Mutating a minibinder against a Roadblock/LC7 protein

The target was a Roadblock/LC7 domain-containing protein from a Nitrospirota bacterium.

Target sequence: MSFQKILQPLIKDVQGAIGVIFVDADGEAVDHYSRIPEYDIKLLGAYKSIIIKNIQETSDRLELGGIREIVIFLDEAVLILSPVAEGYFLLLFMQPESNLGKGIMRLKDVIKKVREEL

Starting binder sequence: NEKKMRELLMLVPVPNSDGGVYVIIMQGPSDDKKKKAEEYMDEIGMSDEDREKVREALKRLQEIYDKLVNQ

The predicted pose of the binder on its target:
Amino acid sequence: MSFQKILQPLIKDVQGAIGVIFVDADGEAVDHYSRIPEYDIKLLGAYKSIIIKNIQETSDRLELGGIREIVIFLDEAVLILSPVAEGYFLLLFMQPESNLGKGIMRLKDVIKKVREEL
Amino acid sequence: NEKKMRELLMLVPVPNSDGGVYVIIMQGPSDDKKKKAEEYMDEIGMSDEDREKVREALKRLQEIYDKLVNQ
């Protein structure tokens, strides 16, 4: 199943959005849409899945519950990691000067639509 | 020096009253990144209590980072 039609508006409608990748529980790319080469976006998705697992294990030990969202502020990017369904995550890459609120709002819309197709 | 700049990532778990956690990670804290974190906390509706915990954690991270960069 292709999620391209659901993912594409997020990147096209949010100024400064670089890419979005949909990953399964093993960190494998289900689908993506990005302005950067496919290899680069898939590698970032796999790397971030490792981070998600470590954080979830820590939260489980501390009895804090599931991850609602992870945001990462880098020098050259902002990354938002949002759960979609059991083990599935969306990872949004944006430039630091992007409109964060619009990015979050559009990401929520994408999450809802992706859930409907699962 | 380049290695020191690349390695500083802060994990800030931020639980909320609905259960679960929001996690804020910042590579090399700065005024710009802290401002972005404030915008994020506004957008997700973080409670005043949780925001203060995040601000205190970011203040401590900034102090640690400044010491590492100046060595």

All structures and outcomes described here were computed, not measured.

Variant 1. In the binder's first strand, the mutation was Asn16→Ser. Bottom line: greatly improved predicted binding over the starting design. Asn16 had hydrogen-bonded to target Arg68, which the shorter serine only grazed. Binder Tyr22 now hydrogen-bonded to that arginine and left target Glu69, while binder Gln27 and Glu43 gained contacts with target Asp75 and Lys108, respectively. A smaller residue may have let the wider interface settle. This variant became the running best.

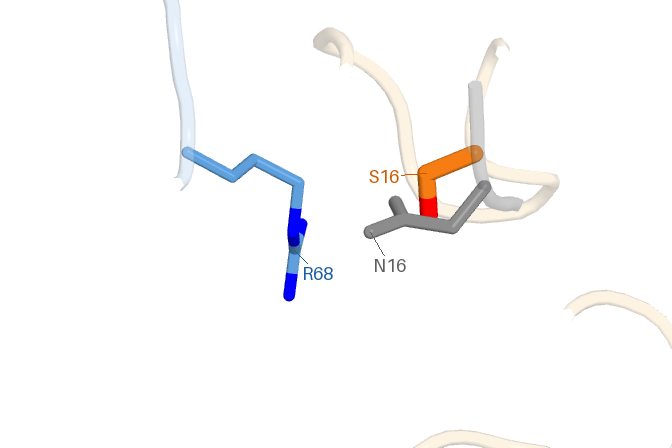
Asn16→Ser beside target Arg68, with the old side chain gray, the new one orange and the target blue. In every panel, a dashed line is a polar contact in that particular model; some don't hold up in repeat predictions, and the text doesn't count them.

Variant 2. The binder bearing Ile24→Thr, Met26→Val and Tyr40→Leu was predicted to engage the target far less tightly than the running best. On the binder's second strand, Ile24 had covered target Val71 and Phe73, with Met26 also against Phe73. Tyr40, on its second helix, had met target Glu69, Val71 and Ile104. No reliable bound structure emerged, but shrinking all three side chains plausibly uncovered this largely hydrophobic surface.

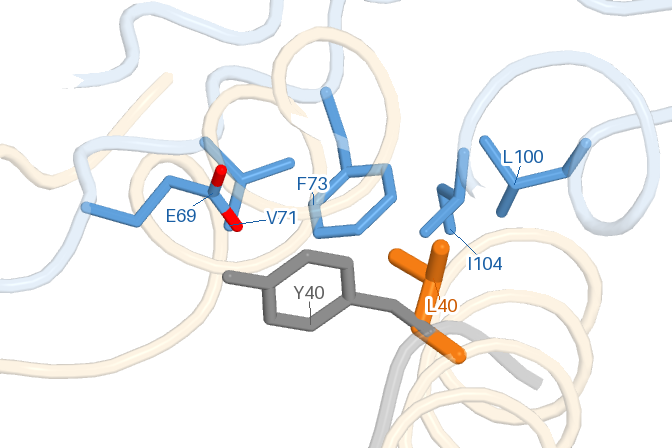
Tyr40→Leu overlaid on the earlier design's pose, with target Glu69, Val71, Phe73 and Ile104.

Variant 3. The short version for Pro15→Tyr and Tyr22→Asn, one on each binder strand: likely much worse binding, by prediction. Pro15 had rested on target Leu64, and Tyr22 had both lain against and hydrogen-bonded to target Arg68. The variant could not be placed with confidence. Asparagine lacks a broad ring to support an arginine, but replacing the rigid proline could have mattered just as much.

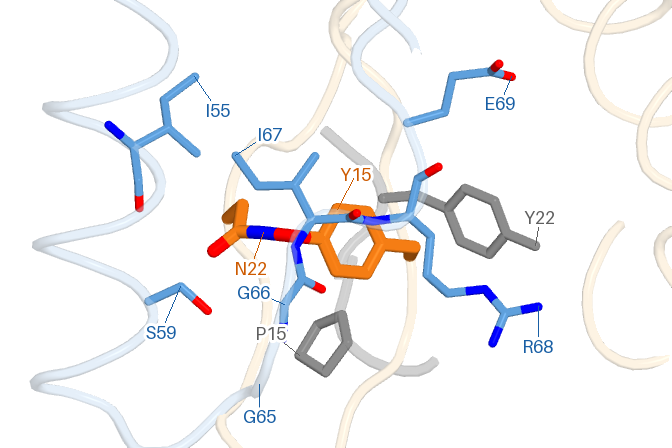
Tyr22→Asn and Pro15→Tyr overlaid on the earlier design's pose, near target Ile55, Ile67 and Arg68.

Variant 4. Bottom line on Pro15→Phe, Gln27→Asn and Tyr40→Val: far poorer computed binding. Binder Gln27, on the second strand, had paired with the backbone of target Phe73 and reached Leu74 and Asp75 beside it. Shortening it may have hurt, as may losing the Tyr40 ring or disturbing the proline's contact with target Leu64. The modelled complex was too uncertain to separate these possibilities.

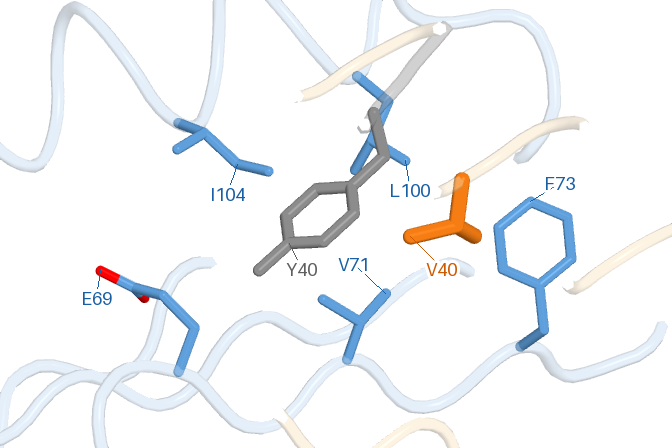
Tyr40→Val with target Glu69, Val71, Phe73, Leu100 and Ile104.

Variant 5. With Gln27→Glu, Tyr40→Leu and Glu43→Met, the binder was expected to hold the target much less tightly than the running best. Glu27 kept its backbone pairing but brought a negative charge close to target Asp75. Leu40 still touched target Val71 and Ile104 but lost Glu69, while Met43, on the second helix, preserved the glutamate's contacts. Charge repulsion and the missing tyrosine were both plausible causes, though neither was tested alone.

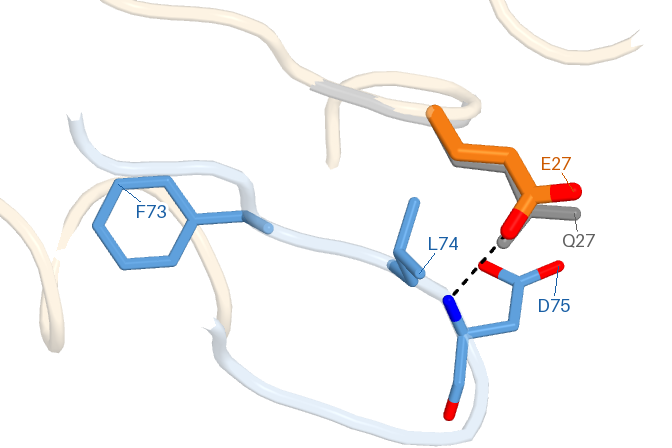
Gln27→Glu beside target Phe73, Leu74 and Asp75.

Variant 6. The short version for Ser16→Asp: binding was predicted to be much worse. Aspartate formed a salt bridge with target Arg68, yet the contacts that binder Tyr22, Gln27 and Glu43 had gained with serine all disappeared. Both asparagine and aspartate had thus engaged the arginine and fared worse than serine. An attractive contact from position 16 seemed to compete with a better arrangement elsewhere.

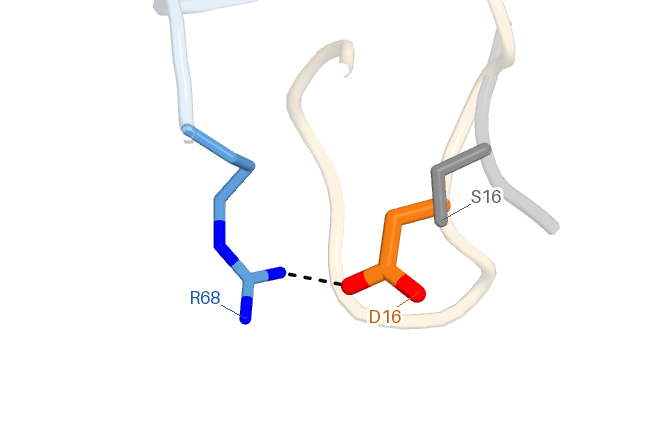
Ser16→Asp beside target Arg68.

Variant 7. Bottom line on Val21→Ile and Tyr40→Trp: improved binding in the prediction. On the second strand, Ile21 kept the backbone hydrogen bonds to target Gly66 and Arg68 and stayed against Ile67, though no longer against Leu64. Trp40 covered target Glu69, Val71 and Ile104 without the tyrosine's hydrogen bond. Larger hydrophobic side chains may have filled these sites better, but the credit could not be divided. Both mutations were carried forward.

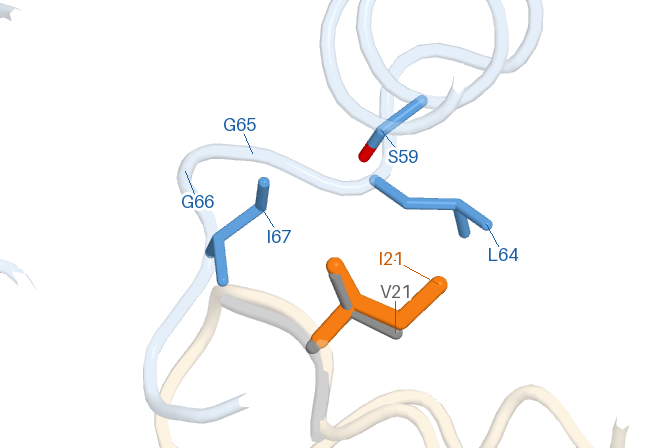
Val21→Ile among target Ser59, Leu64, Gly66 and Ile67.

Variant 8. The binder carrying Arg6→Ile, Glu39→Asp and Glu43→Gln was modelled as engaging far less tightly than the running best. Position 6, on the first helix, made no lasting target contact with either residue. On the second helix, Asp39 lost a faint touch on target Leu100 and Gly101, and Gln43 kept its predecessor's contacts. Such small differences did not explain so large a drop.

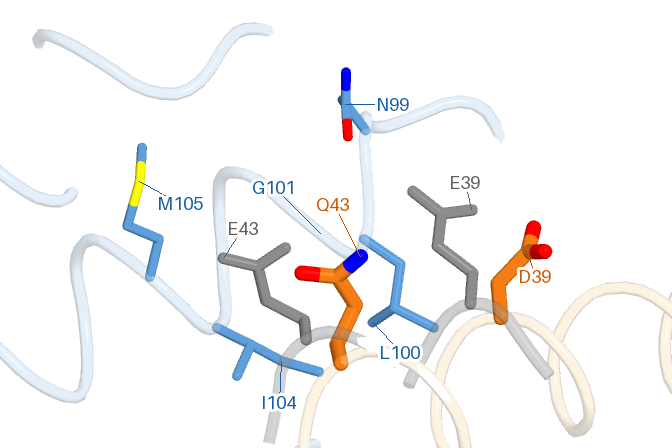
Glu43→Gln and Glu39→Asp near target Leu100, Gly101 and Ile104.

Variant 9. The short version for Lys34→Ile: likely no change in predicted binding. Neither side chain at this second-helix position was in steady contact with the target, which fit the indifference to swapping a charge for a hydrophobic group. The running best kept Lys34.

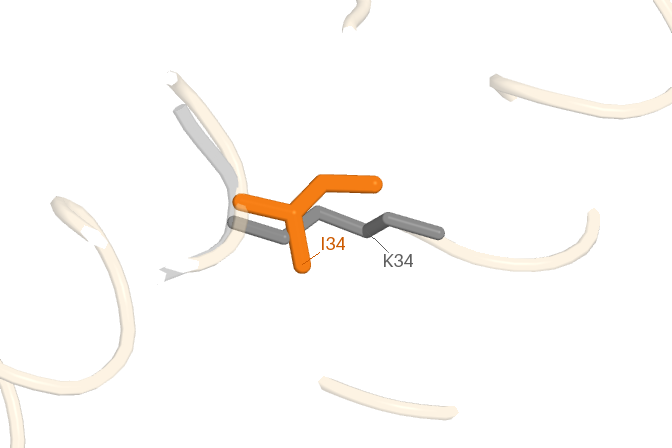
Lys34→Ile, with no target residue near enough to draw.

Variant 10. Bottom line on Ile21→Asn, Tyr22→Lys and Lys33→Val: much poorer expected binding. With no dependable model of the complex, only the old contacts offered clues. Asparagine put a polar group where Ile21 had met target Ile67, and lysine put a positive charge where Tyr22 had met target Arg68. Valine could not form the salt bridge from Lys33, on the binder's second helix, to target Asp75. Any of these could have contributed.

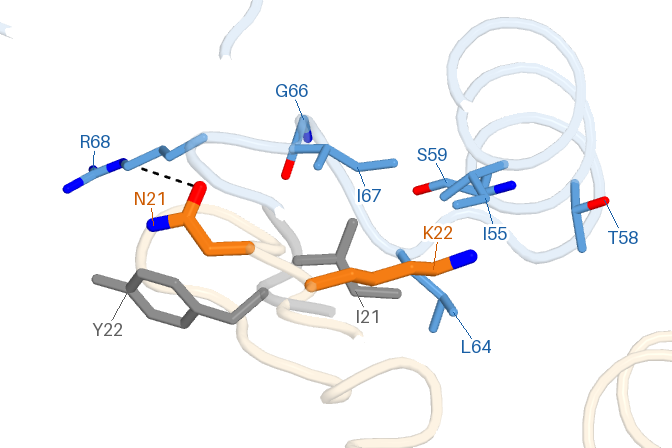
Ile21→Asn and Tyr22→Lys near target Ile55, Leu64, Ile67 and Arg68.

Variant 11. The binder bearing Met10→Phe, Asp18→Glu and Ser30→Asn was predicted to engage the target more tightly than the running best. In a binder loop, Asp18 had scarcely reached target Arg68, whereas glutamate, one carbon longer, made a salt bridge. Positions 10 (first strand) and 30 (a loop) still had no steady target contact. Binder Leu11 settled onto target Ile55, and binder Trp40 stopped packing against target Glu69. The salt bridge was an appealing explanation, but no variant isolated it. All three mutations joined the running best.

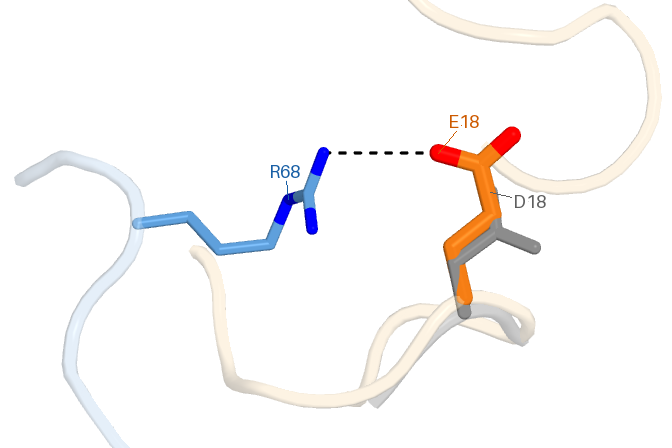
Asp18→Glu beside target Arg68.

Variant 12. The short version for Lys33→Phe and Glu43→Asp: much worse binding was expected. Phe33 stayed against target Phe73 but gave up the salt bridge to target Asp75. The shorter Asp43 hydrogen-bonded to the backbone of target Gly101 and lost the bond to target Lys108. Meanwhile, binder Glu39 lost its own bond to Gly101 and its contact with target Leu100. The missing charge pair, a shift of the helix, or both may have been responsible.

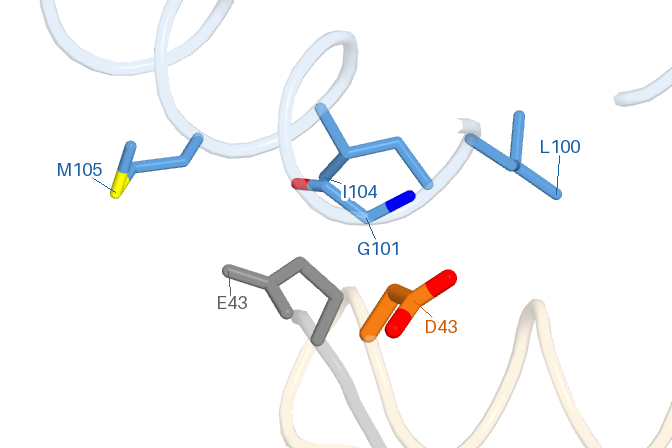
Glu43→Asp with target Leu100, Gly101, Ile104 and Met105.

Variant 13. Bottom line on Ser16→Ala, Ile25→Glu and Glu39→Ala: far poorer modelled binding. Binder Ile25, on the second strand, had paired with the backbone of target Val71 and Phe73 while its side chain lay on Ile72 between them. Burying a charge there would probably be costly. However, the alanines also removed polar groups, and no trustworthy pose was obtained, so the cause stayed open.

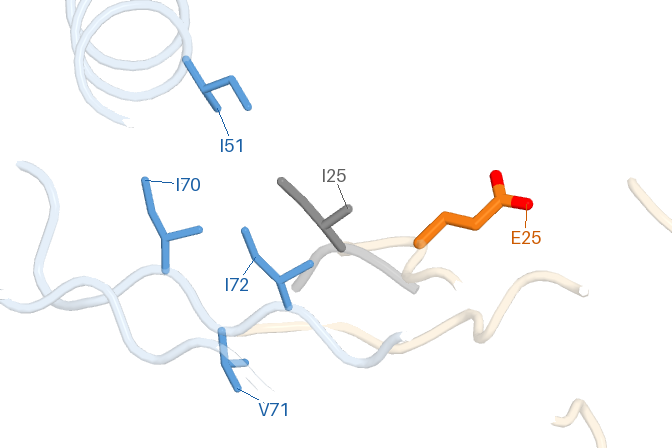
Ile25→Glu overlaid on the earlier design's pose, with target Ile51, Ile70, Val71 and Ile72.

Variant 14. With Tyr22→Trp, the binder was computed to engage the target about as tightly as the running best. Tryptophan still lay against target Arg68, trading the hydrogen bond for packing against target Glu69. This suggested that an aromatic face mattered more here than that particular bond. Tyr22 was retained.

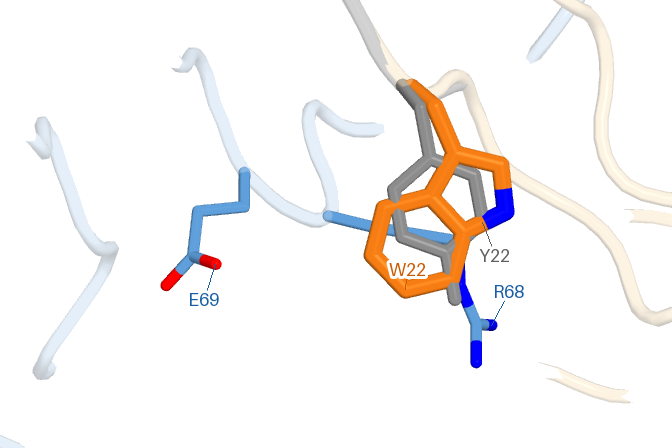
Tyr22→Trp beside target Arg68 and Glu69.

Variant 15. The short version for Ile21→Trp: likely worse binding, according to the prediction. The backbone hydrogen bonds survived, but the bulky ring met target Leu62 instead of Ile67. Binder Leu11 and Pro15 also lost their respective contacts with target Ile55 and Leu64. A site that accommodated valine and isoleucine appeared too small for tryptophan, which may have nudged the first strand away.

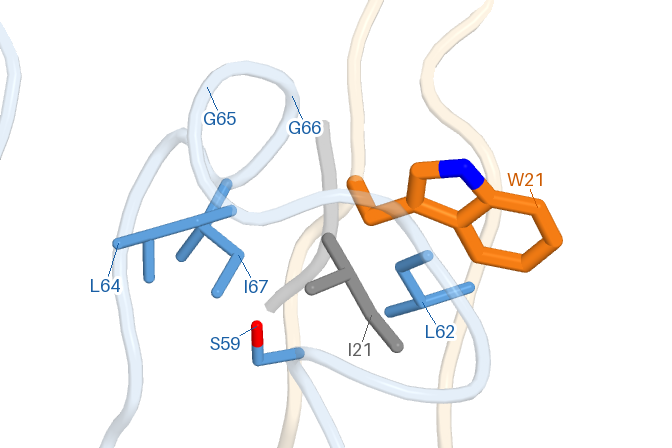
Ile21→Trp among target Ser59, Leu62, Leu64 and Ile67.

Variant 16. Bottom line on Leu11→Met, Tyr22→Arg and Ala37→Arg: much poorer predicted binding. Leu11 had touched target Ile55, Tyr22 had supported target Arg68, and the small Ala37, on the second helix, had sat against target Phe73. The new binding geometry was unresolved. One arginine may have met a like charge and the other lacked room, while the methionine's effect remained unknown.

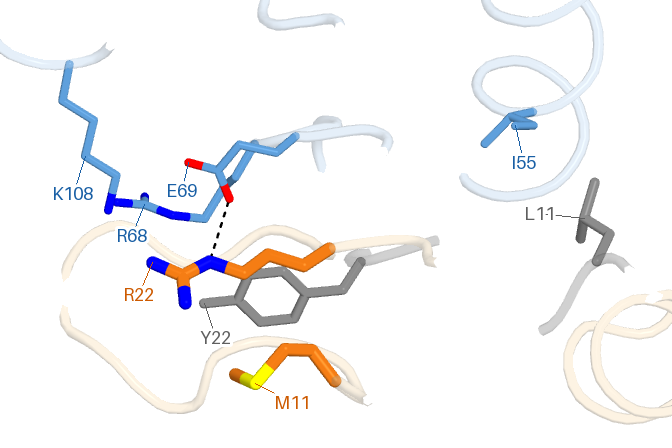
Tyr22→Arg and Leu11→Met overlaid on the earlier design's pose, with target Ile55, Arg68, Glu69 and Lys108.

The overall best was variant 11, carrying Met10→Phe, Asn16→Ser, Asp18→Glu, Val21→Ile, Ser30→Asn and Tyr40→Trp. Its interface was modelled with confidence, and its predicted binding was far better than the starting design's.

Final binder sequence: NEKKMRELLFLVPVPSSEGGIYVIIMQGPNDDKKKKAEEWMDEIGMSDEDREKVREALKRLQEIYDKLVNQ

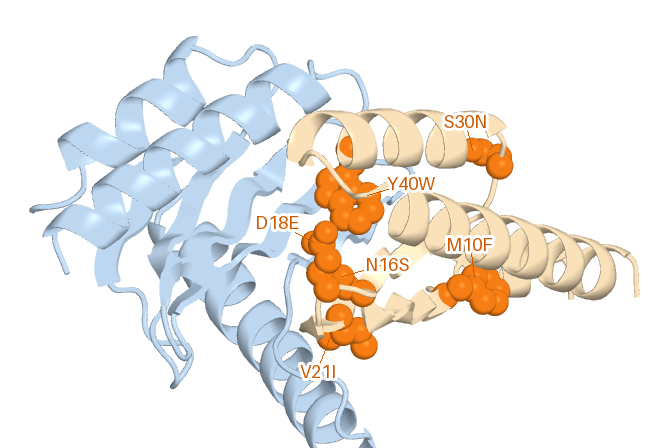
The whole final complex, with the target pale blue, the binder pale orange and side chains that differ from the start as orange spheres.

The predictions favored a binder whose second strand, from Gly19 to Gln27, paired with the target backbone between Leu64 and Phe73. Along it, they favored a medium-sized branched residue at 21 against target Ile67, and retained hydrophobic residues at 23 to 26 over target Ile55 and Ile70 to Phe73. Around target Arg68, the preferred binder residues were serine at 16, tyrosine or tryptophan at 22 and, less certainly, glutamate at 18.

On the binder's second helix, the favored design placed Lys33 by target Asp75, a small Ala37 against target Phe73, a large aromatic at 40 over target Val71 and Ile104, and glutamates at 39 and 43 near target Gly101. These preferences came from combined mutations and were therefore tentative.

Single mutations argued against asparagine or aspartate at binder position 16 and tryptophan at 21. With less certainty about the cause, the predictions also disfavored polar or charged replacements for the strand's hydrophobic residues, a smaller side chain at 40, positive charge beside target Arg68 and negative charge beside target Asp75.